Engineer: The target is a bacterial pyridoxamine 5'-phosphate oxidase-like domain-containing protein.

Target sequence: MDLIQEFNRVMNETNRISLATTVDNIPNVRVVNFYNNPQNKKIVYFASFRGSSKTLYLLQNNIVAFTTIPVSNESSEHVRVKNAIVKKSDLTIYDLKNGFIKKLPSYKKIIEKAGDILDVYEISFNEADVILDLGKGGKVTF

Starting minibinder: MSEEERERERKMRKGLAALDMLVKALYAAEAAYKASGGDEEFAKIIKRLSRMLVRVYDFLQSL

Here is the predicted structure of the unmutated complex.
């Protein structure tokens, strides 16, 4: 079993993550759409409106965790990342437009209507847990 | 195209229209805030519009 290949497959097949944040020991979680470049496995991008409450939390505590959300009720396959670092990206949503749209076709219209007030965030990590089936999967280090 | 797919497309189209209108309202409220010298009532309006944008965005992400 090639765990890096399975990591890539699950990341390509899923479109959303549950992103966990904490401020003052109070956890919060939110679903976001994400984009990942297969050529840079250690970074996940998501977009958020400027002034969103979750972006204010990231300014206070940039340590996050996430899990991908399986694409259907028929799959339990997911990737879980702990102790990741989030930061506001120097890239704009326009810089990542083609990747976001290819993965998430609805973003064509979203970017047209709201791109100027969307900020891009990067989640960086050095390891991930790949969960495939009962007792299958493992940890990937990059 | 299944009826479920048609319904999802309808929701997407309506959600995108709502997003467009809320973005325009936000820009107008921001302009009014500046023109008023920072009037607190426009600040409250901006905060509420931002919350509505997040809710519409979350809805679109759920489709």
């Amino acid at each position: 079993m090639d765990l890096i290949q399975e990591f890539n497959r699950v990341m390509n097949e899923t479109n959303r993550i549950s992103l966990a944040t904490t401020v003052d020991n109070i956890p919060n979680v939110r679903v976001v759409n994400f984009y990942n470049n297969p050529q840079n496995k250690k970074i996940v991008y998501f977009a958020s409106f400027r002034g969103s409450s979750k972006t204010l939390y990231l300014l206070q505590n940039n340590i996050v965790a996430f899990t991908t959300i399986p694409v259907s009720n028929e799959s339990s396959e997911h990737v879980r990342v702990k102790n990741a670092i989030v930061k506001k990206s120097d890239l704009t949503i326009y810089d990542l437009k083609n990747g976001f749209i290819k993965k998430l076709p609805s973003y064509k219209k979203i970017i047209e209507k709201a791109g100027d007030i969307l900020d891009v965030y990067e989640i960086s990590f050095n390891e991930a847990d790949v969960i495939l089936d009962l007792g299958k999967g493992g940890k990937v280090t990059f | 195209m299944s009826e479920e797919e048609r319904e999802r497309e309808r929701k997407m189209r309506k959600g995108l229209a709502a997003l467009d209108m809320l973005v325009k309202a936000l820009y107008a409220a921001e302009a009014a805030y500046k023109a008023s010298g920072g009037d607190e009532e426009f600040a409250k309006i901006i905060k509420r519009l931002s919350r509505m944008l997040v809710r519409v965005y979350d809805f679109l992400q759920s489709l």

Analyst: Every structure and every effect on binding here is predicted, not measured.

Engineer: What does M12F do in the binder's first helix?

Analyst: Predicted affinity falls sharply. M12 rests against target S106, and the mutant cannot be placed reliably on the target. A rigid ring may fit poorly where a flexible methionine lies, though that is only an inference.

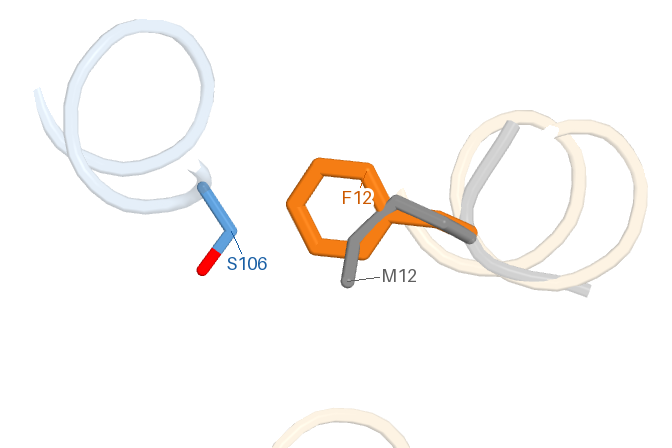
M12F overlaid on the earlier pose beside target S106, with the old side chain gray, the new one orange and the target blue. Only one of the repeated predictions is pictured each time, with dashes for its possible hydrogen bonds; a bond that most other predictions lack is treated as absent in the text.

Engineer: And Y57H with Q61F, in the second helix?

Analyst: That pair lowers predicted affinity. Binder Y57 lies against target F49 and Y107, hydrogen bonding to Y107 and the A47 backbone, while binder Q61 bonds to the backbone of target N33. Histidine is smaller than tyrosine and phenylalanine lacks glutamine's amide, but with no dependable pose, neither can be singled out.

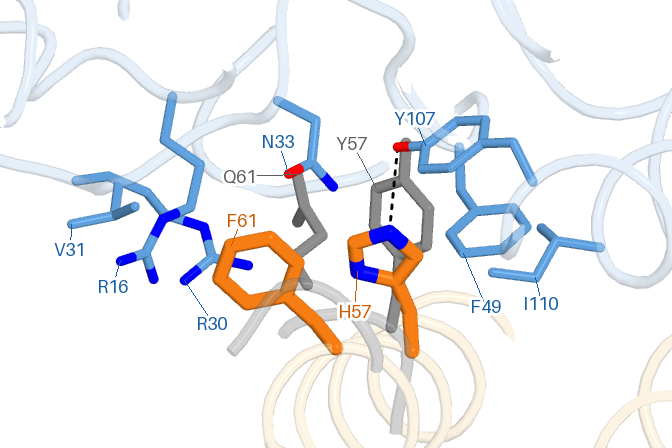
Y57H and Q61F near target N33, F49, Y107 and I110.

Engineer: How about L19M with F42L?

Analyst: Predicted affinity falls. Binder L19, in the first helix, touches target F49, I110 and A114, whereas binder F42 has no lasting contact. Disturbing that hydrophobic patch is a plausible cause, but the mutant's placement is uncertain and F42L could affect the fold.

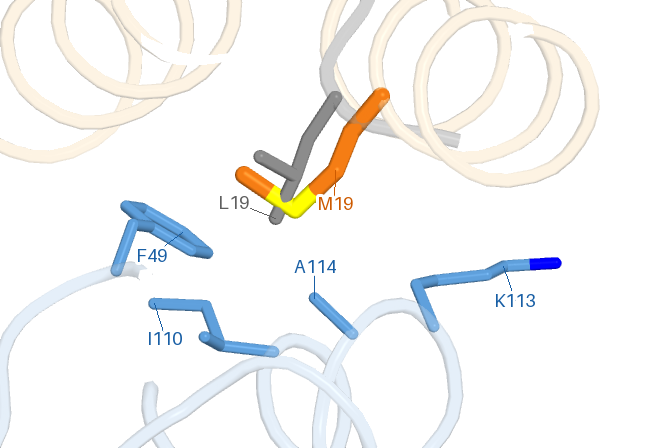
L19M among target F49, I110, K113 and A114.

Engineer: What comes of E30D with D58Q?

Analyst: A drop in predicted affinity, so the starting sequence remains the working design. Binder E30 forms a salt bridge with target R50, and binder D58 has no steady partner. Aspartate keeps the charge with less reach, but the modelled complex is too uncertain to show whether that matters.

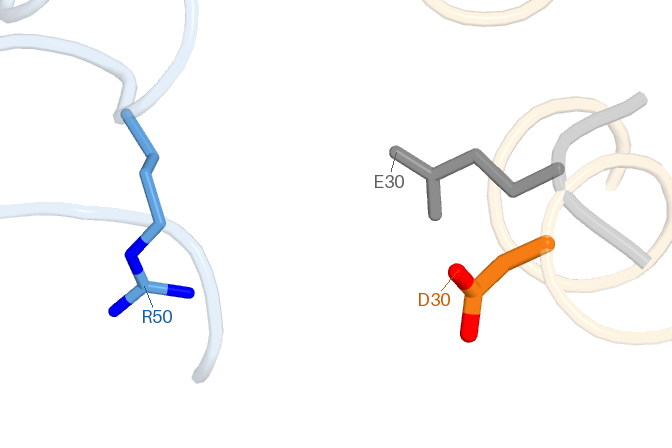
E30D beside target R50.

Engineer: What about S50W with Y57F, both in the second helix?

Analyst: Predicted affinity rises greatly, and this becomes the working design. Binder S50 has no stable contact, while W50 spreads over target F49, G51 and I117. Binder F57 gives up tyrosine's hydrogen bonds but nestles among target A47, F49, Y107, I110 and L118. Broader hydrophobic burial seems to outweigh losing those bonds and the bridge from binder E30 to target R50, although the two substitutions cannot be separated here.

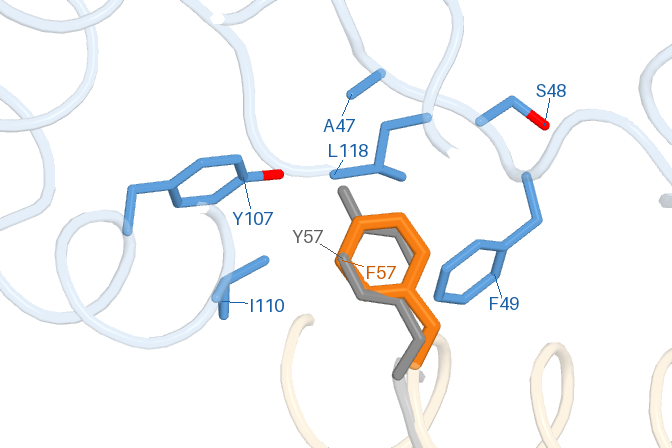
Y57F among target A47, F49, Y107, I110 and L118.

Engineer: From there, what do F57W and S62E do?

Analyst: They cut predicted affinity steeply. Binder W57 keeps phenylalanine's neighbors and adds target S48. Near the binder's end, E62 touches target V31 in place of a backbone hydrogen bond to target R16, and binder Q61 gains a bond to target N33. The larger ring or the lost bond could be responsible.

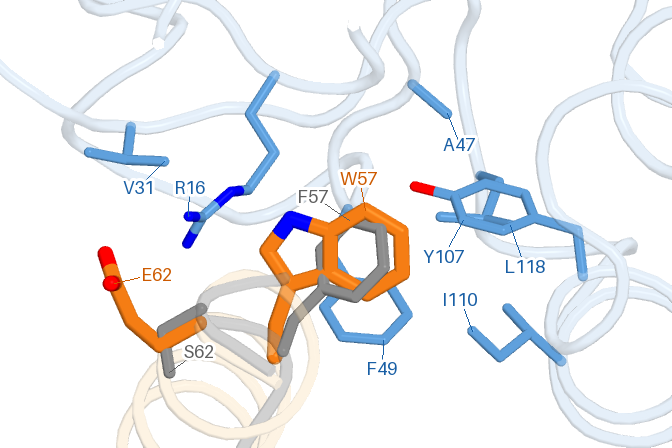
F57W and S62E with target R16, V31, F49 and Y107.

Engineer: And V23T alone, in the first helix?

Analyst: Predicted affinity goes down. Binder V23 sits against target A114, while threonine only grazes K113, A114 and I117. Binder L26 picks up target I117 without making up the difference. As valine and threonine are similar in size, a hydroxyl probably suits this nonpolar spot less than a methyl does.

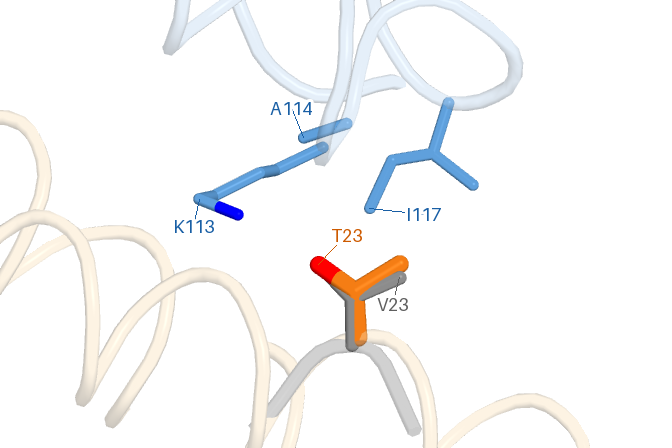
V23T facing target K113, A114 and I117.

Engineer: What if F57W is paired with D20E?

Analyst: There is a large fall in predicted affinity. Binder E20 preserves the salt bridge to target K113, and binder W57 keeps its packing and adds a hydrogen bond to the target's A47 backbone, so the contacts do not explain it. Both W57 mutants fare badly, suggesting that the ring is too bulky, though neither isolates it.

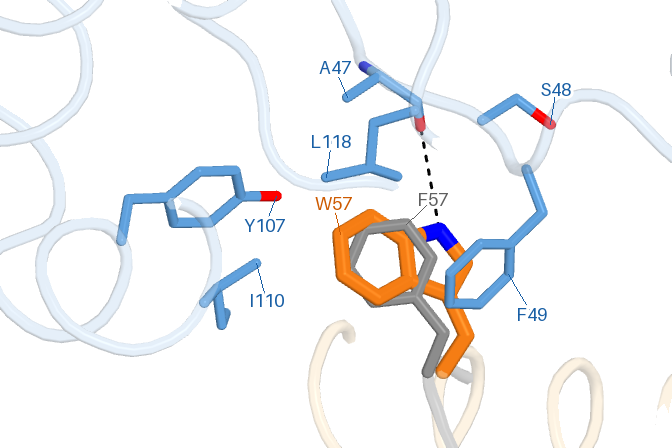
F57W among target A47, F49, Y107, I110 and L118.

Engineer: How does R13E with V54E fare?

Analyst: Predicted affinity rises, and both join the working design. Binder V54 simply touches target S52; E54 also hydrogen bonds to it and forms a salt bridge with target R30. That polar match is the likelier explanation, since binder position 13 has no steady contact either way, but its charge reversal may contribute.

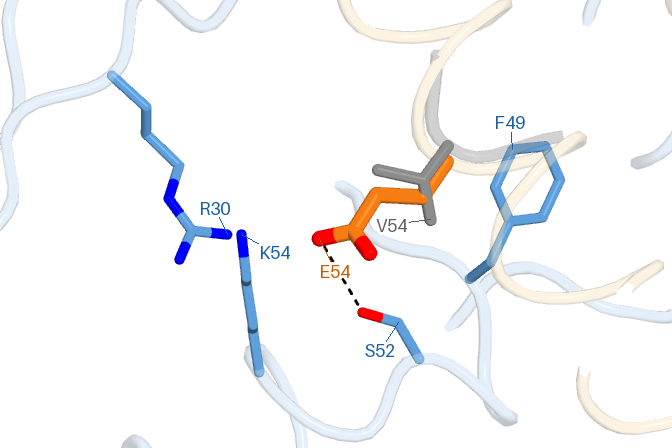
V54E near target R30, F49, S52 and K54.

Engineer: What happens with F57K?

Analyst: It reduces predicted affinity. Lysine still reaches target F49, I110 and L118, but no longer Y107. Despite some new contacts elsewhere, binder Q61 and S62 lose their hydrogen bonds to target N33 and R16. This largely hydrophobic site probably accommodates a ring better than a charge.

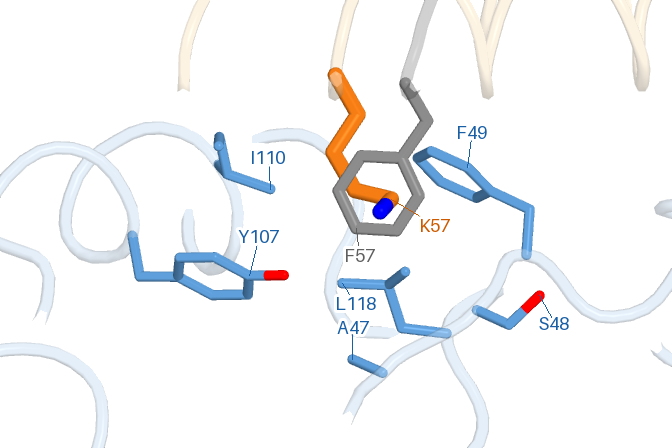
F57K among target F49, Y107, I110 and L118.

Engineer: And Y27K together with F57Y?

Analyst: Predicted affinity is about level, so neither is kept. In the first helix, K27 trades packing against target I117 for a salt bridge to target D116. Binder Y57 recovers hydrogen bonds to target Y107 and the A47 backbone. The substitutions may each be neutral or may cancel, so phenylalanine is not clearly superior to tyrosine.

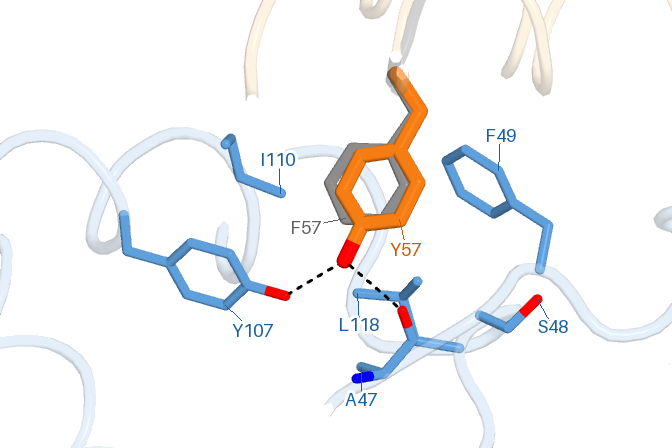
F57Y among target A47, F49, Y107 and L118.

Engineer: What does A18E do in the first helix?

Analyst: It raises predicted affinity and enters the working design. Neither side chain contacts the target steadily. Elsewhere, binder L19 gains target K113 and binder L26 gains target I117, while binder F57 loses target Y107. A small shift in pose or attraction to the lysine-rich target helix might help, but no direct contact explains the gain.

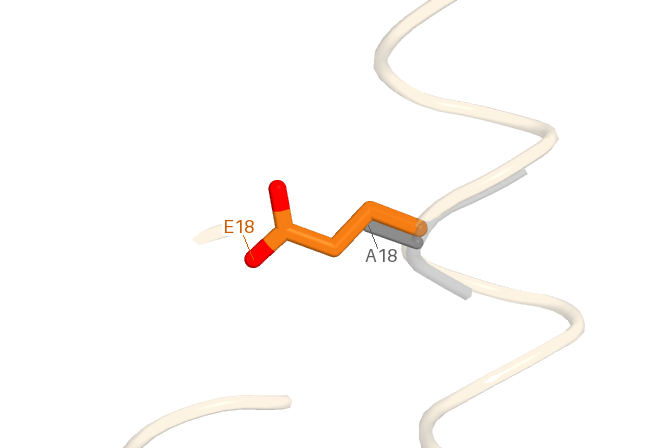
A18E, with no target residue close enough to draw.

Engineer: How about L19F with S62T?

Analyst: Predicted affinity drops a long way. Binder T62 retains the backbone bond to target R16, while binder F19 exchanges target F49 for I110. Along the first helix, L16, V23 and L26 lose their respective contacts with target K113, A114 and I117. The ring may be prying the helices apart, though S62T could share the blame.

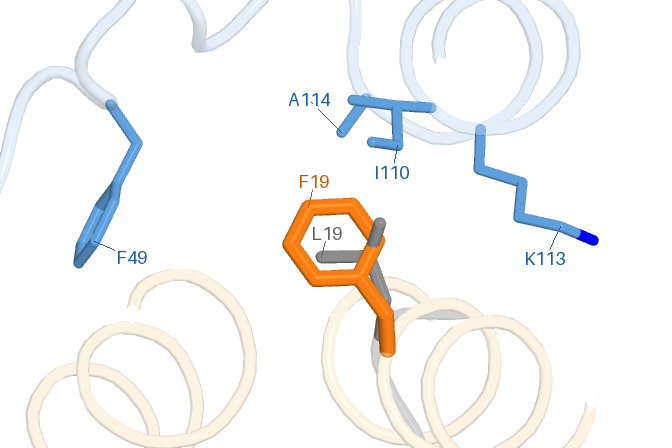
L19F among target F49, I110, K113 and A114.

Engineer: What about L53A with D58V, in the second helix?

Analyst: Predicted affinity falls heavily. Binder A53 still touches target F49, but offers much less hydrophobic surface than leucine. Binder V58 cannot keep the salt bridge that D58 now makes with target R30, and binder E54 loses its bridge too. This mutant alone cannot say which loss matters.

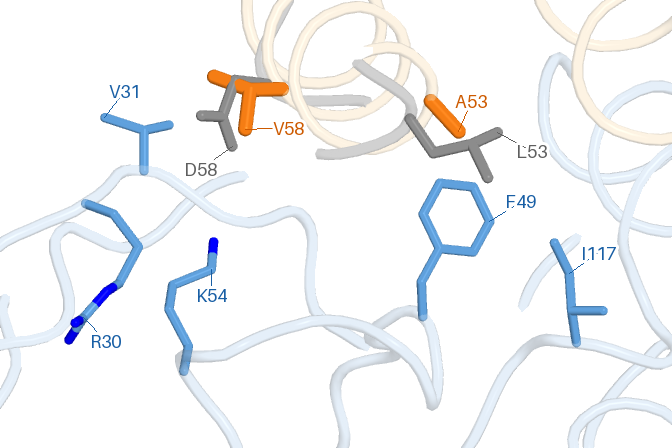
L53A and D58V with target R30, V31, F49, K54 and I117.

Engineer: And S62Y by itself?

Analyst: Predicted affinity declines. Tyrosine keeps the backbone bond to target R16 and adds contact with target V31. Binder F57 and Q61 gain contacts too, while binder L19 loses target K113. These changes give no clear cause, but extra bulk here brings no predicted benefit.

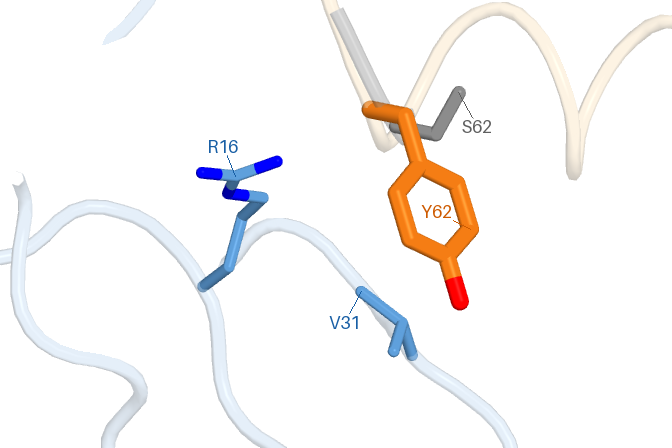
S62Y beside target R16 and V31.

Engineer: What does D58A do alone?

Analyst: Predicted affinity hardly moves, and the working design keeps D58. Binder positions 54 and 58 both lose their salt bridges to target R30, so those appear dispensable. That points to L53A in the earlier pair, although valine, which suits helices less than alanine, may carry its own cost.

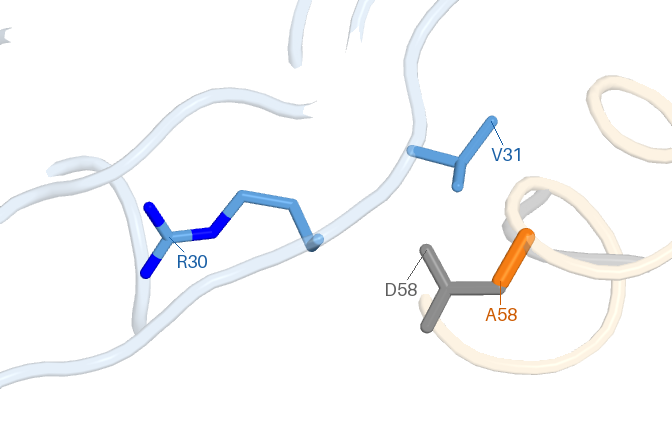
D58A near target R30 and V31.

Engineer: And W50R in the binder?

Analyst: Predicted affinity falls. Tryptophan covers target F49, G51 and I117, whereas arginine merely brushes G51 and the target's own R50. Binder L16 and L19 also lose contacts. The site seems to favor a broad nonpolar surface, and like charges may repel.

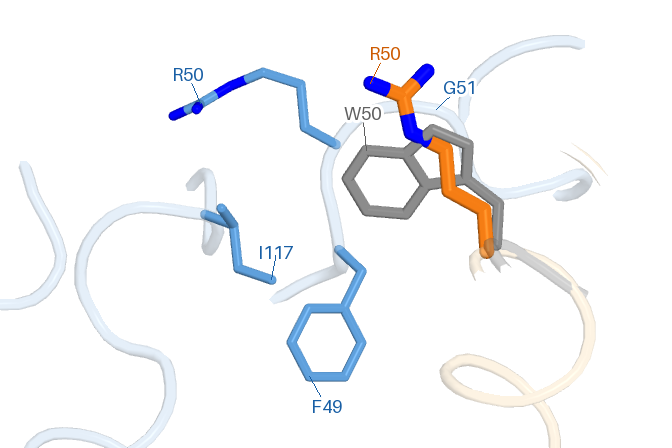
Binder W50R with target F49, R50, G51 and I117.

Engineer: Which design comes out best overall?

Analyst: The one carrying R13E, A18E, S50W, V54E and Y57F, with a confidently modelled interface and predicted affinity far above the start.

Final sequence: MSEEERERERKMEKGLAELDMLVKALYAAEAAYKASGGDEEFAKIIKRLWRMLERVFDFLQSL

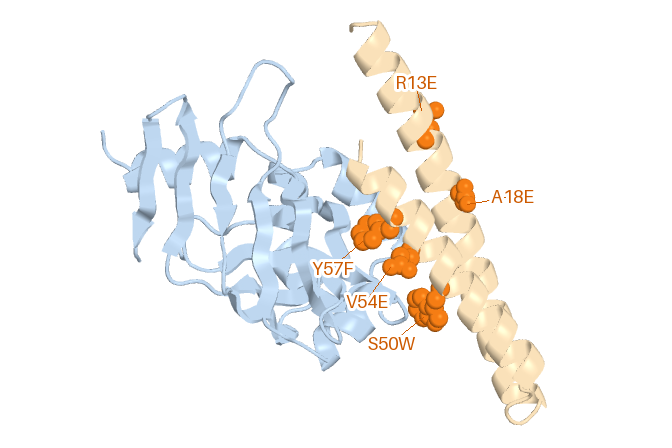
The final complex, with the target pale blue, the binder pale orange and side chains that differ from the start as orange spheres.

Engineer: So what does this target want from a binder?

Analyst: The predictions favor well-fitted hydrophobic cover over target F49, I110, A114, I117 and L118. The binder's second helix supplies it with tryptophan at 50, probably leucine at 53, and phenylalanine or perhaps tyrosine at 57. The first helix adds methionine at 12 and aliphatic side chains at 19 and 23. Around that core, they favor glutamate at binder 18, and at 13 and 54 as a pair, though the salt bridges to target R30 seem optional.

They disfavor phenylalanine at binder 12, threonine at 23, positive charge at 50 or 57, and tyrosine in place of the small serine at 62. On the evidence of paired substitutions only, they also argue against phenylalanine at 19, alanine at 53 and tryptophan at 57.